# Reading a minibinder interface on a NADAR domain

The binder covers a patch of loops and helices rich in arginine and lysine. This surface belongs to a NADAR domain-containing protein from a marine sediment metagenome.

Target sequence: MIGPFRGKYRFLSNFWSCSVLYEGITYPSAEHAYQAAKTIDPQQRLLISQNCPTPGDAKRMGRTLTLRKDWDTMKLLVMKNVVRCKFTQNQTLRNKLILTGSEELIEVNTWRDIFWGIYQGKGQNHLGKLLMLVRSELQKVRNYHDNLSHRKS

Starting minibinder, 88 residues: MTFEEVKALIRKIAKEMGVPVEDAAGGLTSKQRQEFAKRFVERQGLNEEYSNYLYNDLVDALAQSDYLEDLEEFFYQMYTKYKSEAEQ

A model of the two together, with the target as the first chain:
Amino acid sequence: MIGPFRGKYRFLSNFWSCSVLYEGITYPSAEHAYQAAKTIDPQQRLLISQNCPTPGDAKRMGRTLTLRKDWDTMKLLVMKNVVRCKFTQNQTLRNKLILTGSEELIEVNTWRDIFWGIYQGKGQNHLGKLLMLVRSELQKVRNYHDNLSHRKS
Amino acid sequence: MTFEEVKALIRKIAKEMGVPVEDAAGGLTSKQRQEFAKRFVERQGLNEEYSNYLYNDLVDALAQSDYLEDLEEFFYQMYTKYKSEAEQ
Repeated sequence: MIGPFRGKYRFLSNFWSCSVLYEGITYPSAEHAYQAAKTIDPQQRLLISQNCPTPGDAKRMGRTLTLRKDWDTMKLLVMKNVVRCKFTQNQTLRNKLILTGSEELIEVNTWRDIFWGIYQGKGQNHLGKLLMLVRSELQKVRNYHDNLSHRKS
Repeated sequence: MTFEEVKALIRKIAKEMGVPVEDAAGGLTSKQRQEFAKRFVERQGLNEEYSNYLYNDLVDALAQSDYLEDLEEFFYQMYTKYKSEAEQ
């Protein structure tokens, strides 16, 4: 079991600094991309990408947005796609995620998030579940390419 | 450090920086969060690797916590974890 996403496992956190190209805009973290997706206004998305130096700033700006009407039904799909972008677009992160093997990934936190993670033993751990799903997708792609390499002579 | 000593250090750093201690939970700018974490970490005597782990975790918690008591608990937990790991 891996969690909380701290220390050498901090790369699993949405707060990890990395380029994430999502829906036409490059963000400095998965958190930036996720928070920007709360609005359909492209100018507000661009402001989050350019005017939030840290993921914490992006999260705070996200609290001020007028949420798109479908946000509650879309937020899981949005996070899934953002996480997929993060780990498919960044080779070092992709390799690190694959190297976690089959370990259970649990977003243990102390800021009372029971939807994306686990707080005081309670929560749904949706972020951890999405990370394990994306890890599985990446492991399948690696296995396919490994099989093609072994067929070459 | 004990939990009470961690809480005292948090208050000392807030005083040094001229901010109310309650502002540590959601009231600091990005530069202030970085400075707060730096001041806490540099007093712990950790090597570079564990200092970086602690620093990054504290900066992230300062950005995400809405309550001082949650922040105090997190600072203590991560300090204790990395101090123990560095001694092994």

All structures and binding effects here are computed, not measured. Each trial makes one mutation in the binder and compares it with the incumbent, the best design so far.

## Trial 1: D70Y

Suppose someone swaps in D70Y. Is that an upgrade for binding?

Result: No, a large predicted downgrade. Asp70, in the binder's fourth helix, forms a salt bridge with target Arg112. Tyrosine removes the charge and adds bulk, and the variant finds no reliable binding pose.

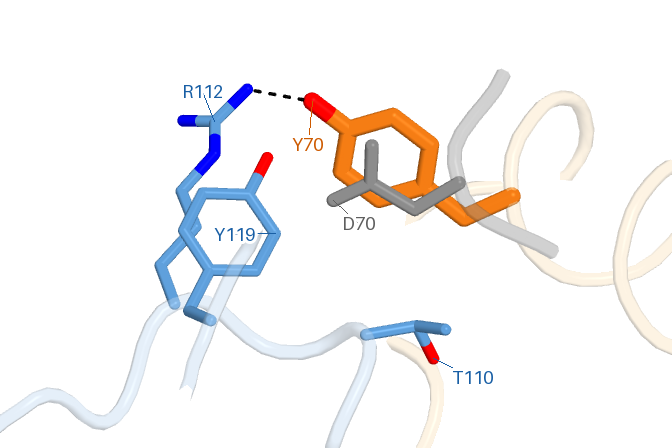
D70Y near target Thr110, Arg112 and Tyr119, with the old side chain gray, the new one orange and target residues blue. Here and below, any dashes link polar atoms that lie close in one sampled model; the discussion ignores those that don't recur across predictions.

## Trial 2: N56Y

Is N56Y tolerated without loss of affinity?

Result: Yes, predicted affinity is about unchanged. Binder Asn56, in the third helix, rests against target Arg10, and tyrosine does likewise. The ring apparently fits but adds little, so asparagine stays.

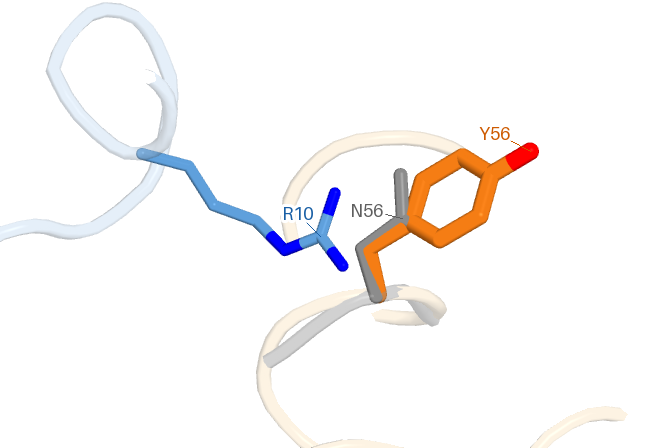
N56Y beside target Arg10.

## Trial 3: D70Q

Suppose D70Q is introduced. What happens to binding?

Result: It is predicted to weaken sharply. Glutamine is polar but cannot form the salt bridge to target Arg112, and no convincing pose emerges. This points to lost charge more than to aromatic bulk.

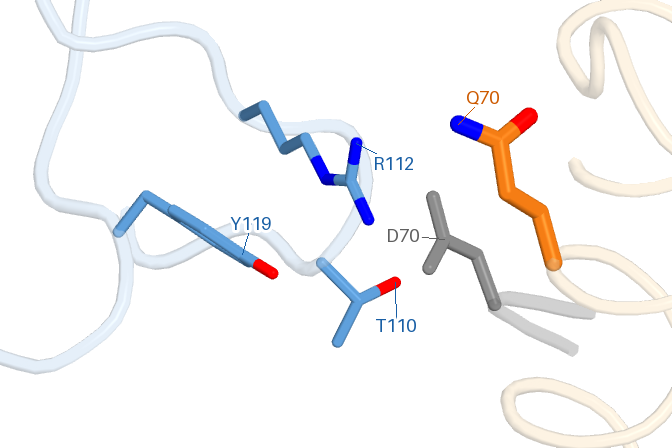
D70Q near target Thr110, Arg112 and Tyr119.

## Trial 4: S30D

Would swapping in S30D be an upgrade?

Result: No, predicted binding falls steeply. Ser30, in the binder's second helix, only grazes target Thr54 and Asp57. With aspartate the placement becomes uncertain, perhaps because the new carboxylate repels the target's Asp57.

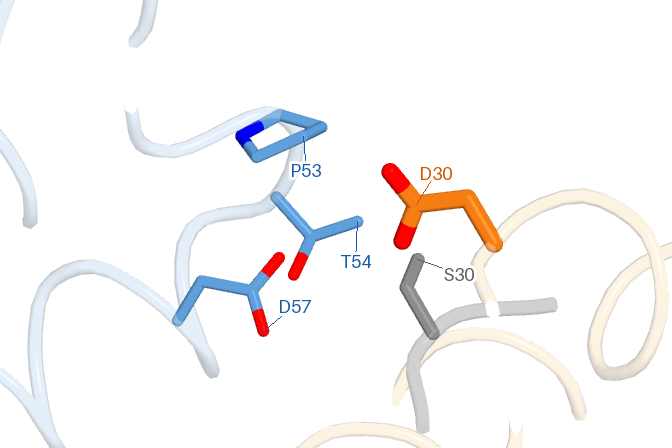
S30D near target Pro53, Thr54 and Asp57.

## Trial 5: F74E

Can the binder take F74E without losing affinity?

Result: Yes, and predicted affinity improves greatly. Phe74, in the binder's fourth helix, lies against target Thr110. Glutamate keeps that contact, hydrogen-bonds to the threonine and forms a salt bridge with target Arg6. An acid seems to suit these polar neighbours better than a hydrophobic ring.

Elsewhere, binder Asp57 gains a hydrogen bond to the target's Gly7 backbone, while binder Gln64 loses one to target Lys59. F74E is carried forward.

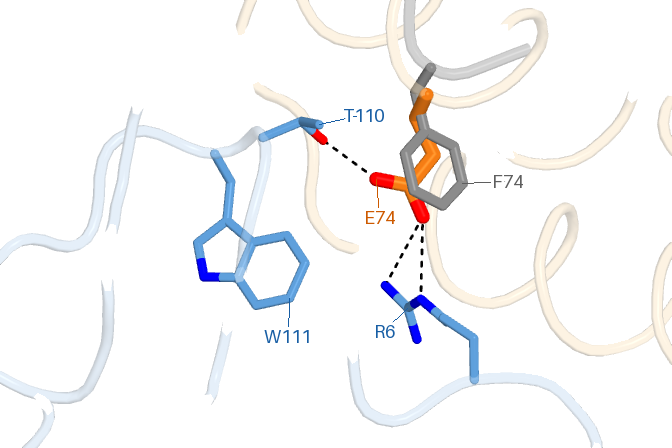
F74E near target Arg6, Thr110 and Trp111.

## Trial 6: E74R

If E74R is introduced, what happens to binding?

Result: It is expected to weaken greatly. Arginine replaces the acid that engages target Arg6 and Thr110, and the complex has no dependable pose. A positive charge facing Arg6 probably turns attraction into repulsion.

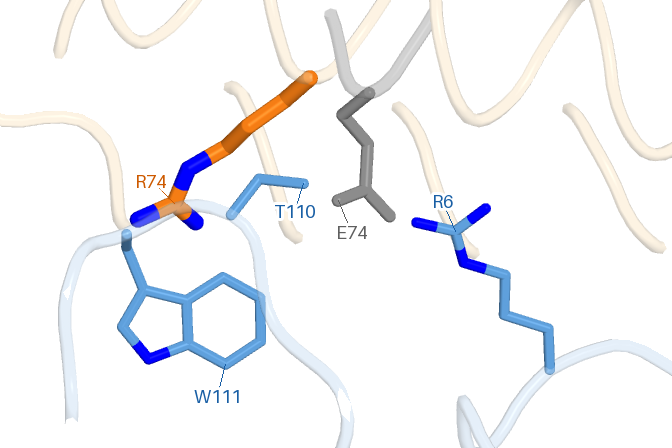
E74R near target Arg6, Thr110 and Trp111.

## Trial 7: L62N

Suppose someone swaps in L62N. Does binding benefit?

Result: No, the prediction is a large downgrade. Leucine and asparagine alike merely brush target Arg60 from the binder's third helix, so the contacts do not explain the loss. Leucine may support the binder's own fold.

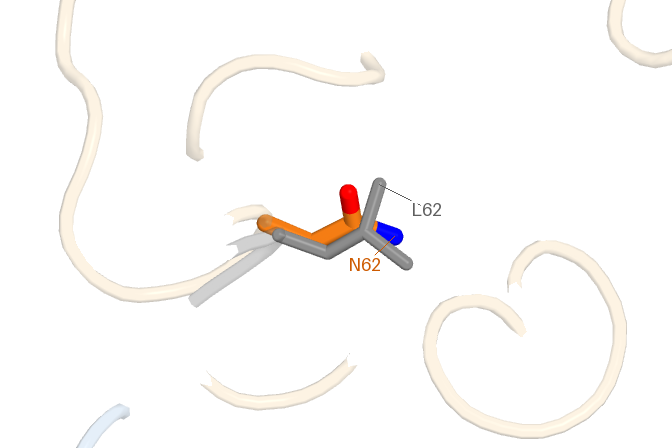
L62N, with no target residue close enough to draw.

## Trial 8: D70G

Is D70G tolerated without loss of affinity?

Result: No, much of the predicted affinity is lost. In the incumbent, Asp70 touches target Thr110 and Arg112 and pairs with the arginine's charge. Glycine has no side chain for either job, and the pose becomes unreliable.

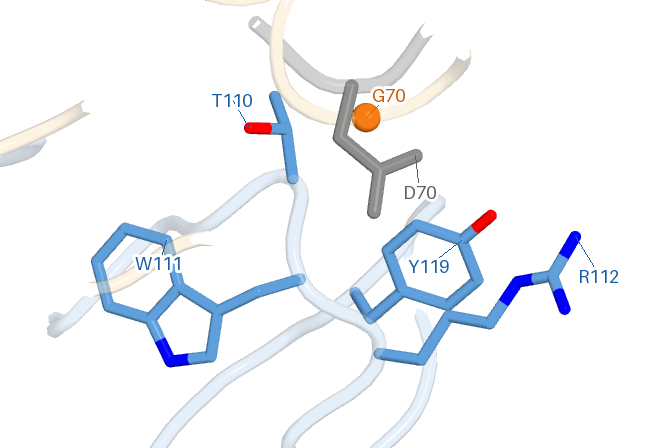
D70G near target Thr110, Trp111, Arg112 and Tyr119.

## Trial 9: D57N

What happens to binding when the binder carries D57N?

Result: It weakens sharply in the model. Binder Asp57, in the third helix, lies against target Arg6 and hydrogen-bonds to the Gly7 backbone. Asparagine has nearly the same shape yet yields no convincing pose, suggesting that the negative charge matters.

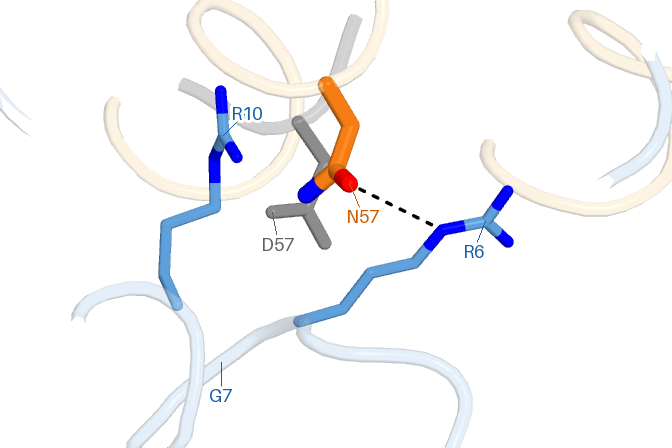
D57N near target Arg6, Gly7 and Arg10.

## Trial 10: D70Y

With Glu74 in place, would D70Y be an upgrade?

Result: No, predicted binding is far worse. Tyrosine replaces the aspartate that meets target Thr110 and Arg112, again leaving no reliable pose. Glu74 apparently cannot compensate for the missing salt bridge.

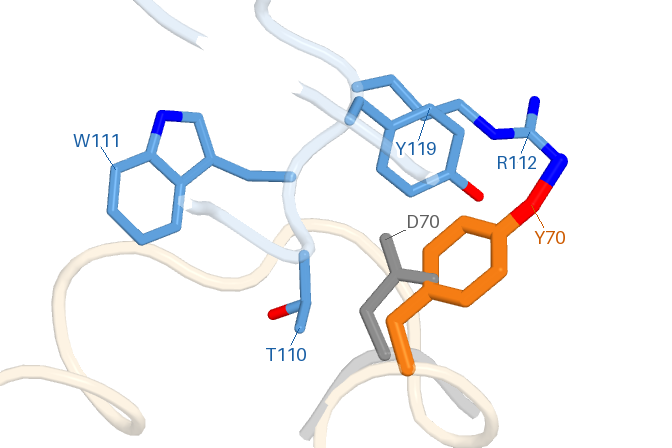
D70Y near target Thr110, Trp111, Arg112 and Tyr119.

## Trial 11: A63G

Can the binder take A63G without losing affinity?

Result: Yes, and predicted affinity improves. Position 63, near the end of the binder's third helix, hydrogen-bonds through its backbone to target Arg60 as either alanine or glycine. The gains appear next door, where binder Gln64 adds a hydrogen bond to target Arg6 and a backbone hydrogen bond to target Lys59. Removing the methyl group may let this stretch settle more snugly. A63G joins F74E in the incumbent.

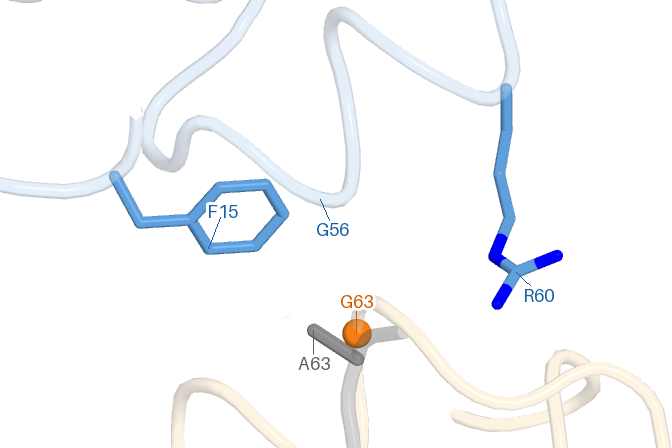
A63G near target Phe15, Gly56 and Arg60.

## Trial 12: S65A

Suppose S65A is introduced. What happens to binding?

Result: Little change is predicted. Ser65, in a binder loop, hydrogen-bonds to target Arg60 through its backbone, which alanine does too. Binder Gln64 loses its bond to target Arg6 at no evident cost, so that bond alone may not explain glycine's benefit. Serine stays.

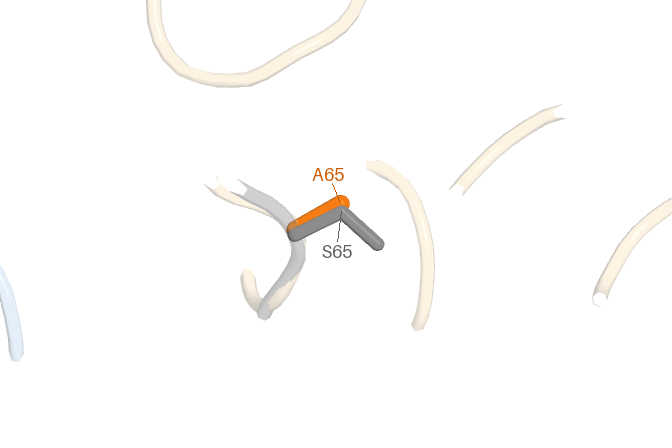
S65A, with no target residue close enough to draw.

## Trial 13: N56Y

Would N56Y be an upgrade on the current incumbent?

Result: No, predicted binding is more of a wash. Tyrosine again leans on target Arg10 as asparagine does, and the extra surface brings no clear reward. Asn56 remains.

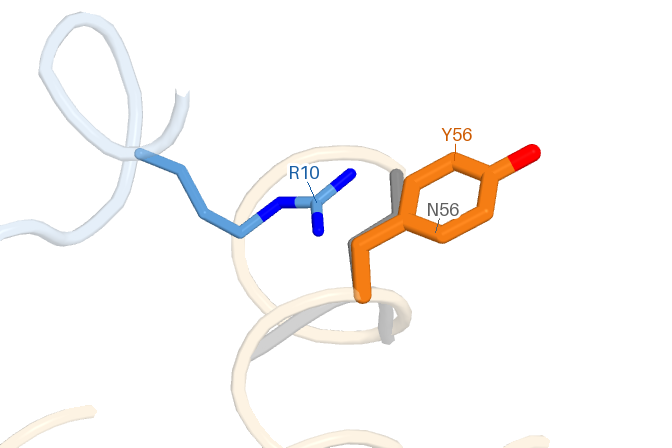
N56Y beside target Arg10.

## Trial 14: D57A

Is D57A tolerated without loss of affinity?

Result: No, predicted affinity drops steeply, with no dependable pose. Alanine lacks the carboxylate that binder Asp57 presents to target Arg6 and the Gly7 backbone. Together with D57N, this suggests that the position needs an acid.

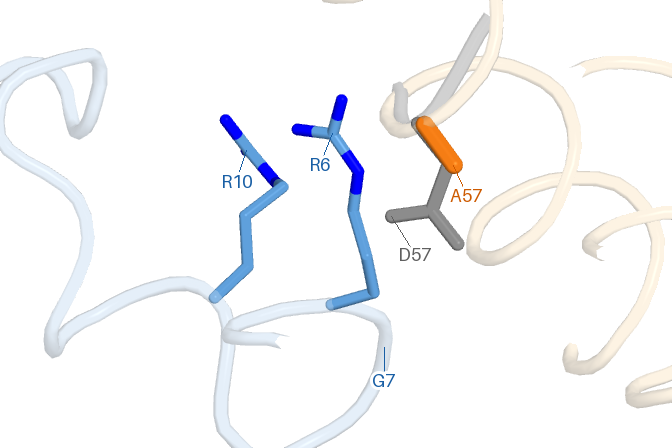
D57A laid onto the earlier design's pose, near target Arg6, Gly7 and Arg10.

## Trial 15: Q44V

If Q44V is introduced, what happens to binding?

Result: Probably very little, according to the model. Neither glutamine nor valine keeps contact with the target from this spot in the binder's second helix. Binder Asp70 picks up a contact with target Thr110, without clear benefit. Gln44 stays.

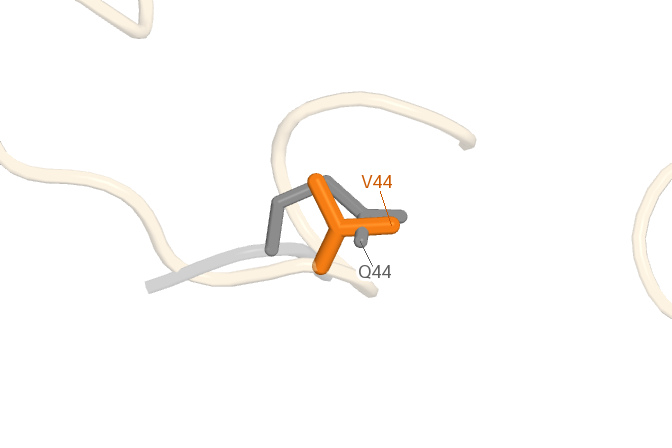
Q44V, with no target residue close enough to draw.

## Trial 16: Q64D

Suppose someone swaps in Q64D. Is that an upgrade?

Result: No, a large predicted downgrade. Binder Gln64 nestles against target Phe15 and Trp111, hydrogen-bonds to Arg6 and makes a backbone bond to Lys59. With aspartate the pose is uncertain. A shorter, charged side chain probably fits these aromatic neighbours poorly, despite the positive charges nearby.

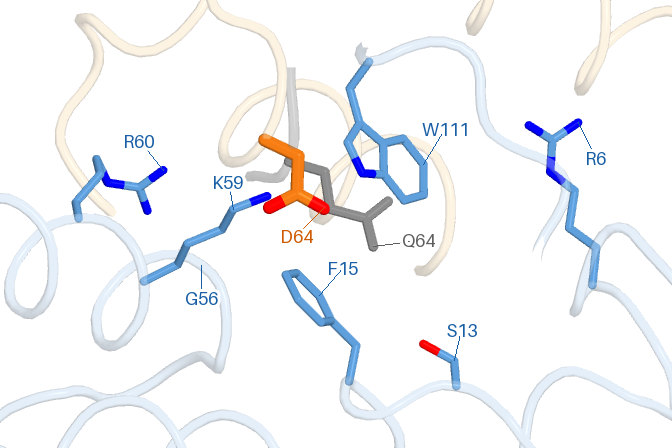
Q64D near target Arg6, Phe15, Lys59 and Trp111.

## Trial 17: D60L

Can the binder take D60L without losing affinity?

Result: No, predicted affinity falls sharply. Binder Asp60, in the third helix, forms salt bridges with target Arg6 and Arg10 and touches Phe15. Leucine might suit the ring but cannot pair with the arginines, which likely explains why no convincing pose emerges.

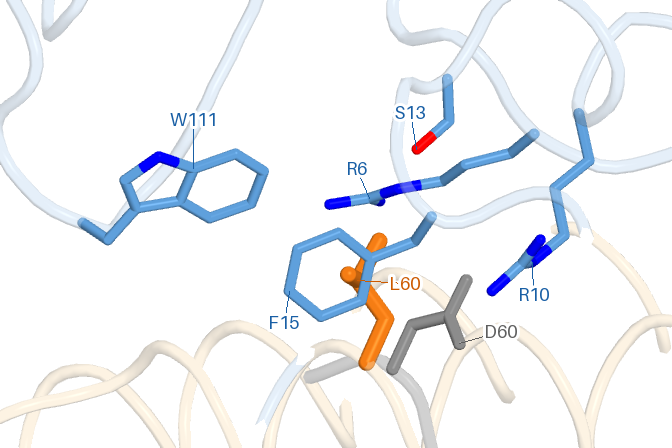
D60L near target Arg6, Arg10 and Phe15.

## What this target wants

The best design carries F74E and A63G. It has a confidently modelled interface and is predicted to bind far better than the start.

Final sequence: MTFEEVKALIRKIAKEMGVPVEDAAGGLTSKQRQEFAKRFVERQGLNEEYSNYLYNDLVDALGQSDYLEDLEEEFYQMYTKYKSEAEQ

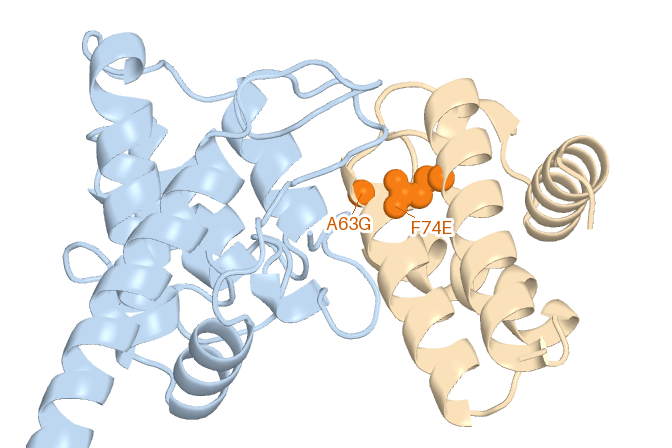
The final complex, with the target pale blue, the binder pale orange and side chains that differ from the start as orange spheres.

The predictions favor acids placed against the target's arginines: binder Asp57 beside Arg6 and Gly7, Asp60 between Arg6 and Arg10, Asp70 at Arg112, and Glu74 at Arg6 and Thr110. They also favor glutamine at binder position 64, against target Phe15 and Trp111, with glycine just before it.

Other contacts go untested. Binder Asp66 pairs with target Arg60 and Arg63, Glu69 with Arg112, and Arg33 with the target's Asp57, while binder Tyr53 and Tyr82 meet the loop around target Gly7. The substitutions tried at binder positions 44, 56 and 65 make little predicted difference.

The predictions argue against neutralizing or reversing the key acids, and against making binder Leu62 polar. Nor do they reward negative charge everywhere: aspartate fares badly at binder position 30, near a target acid, and at 64, among aromatic rings.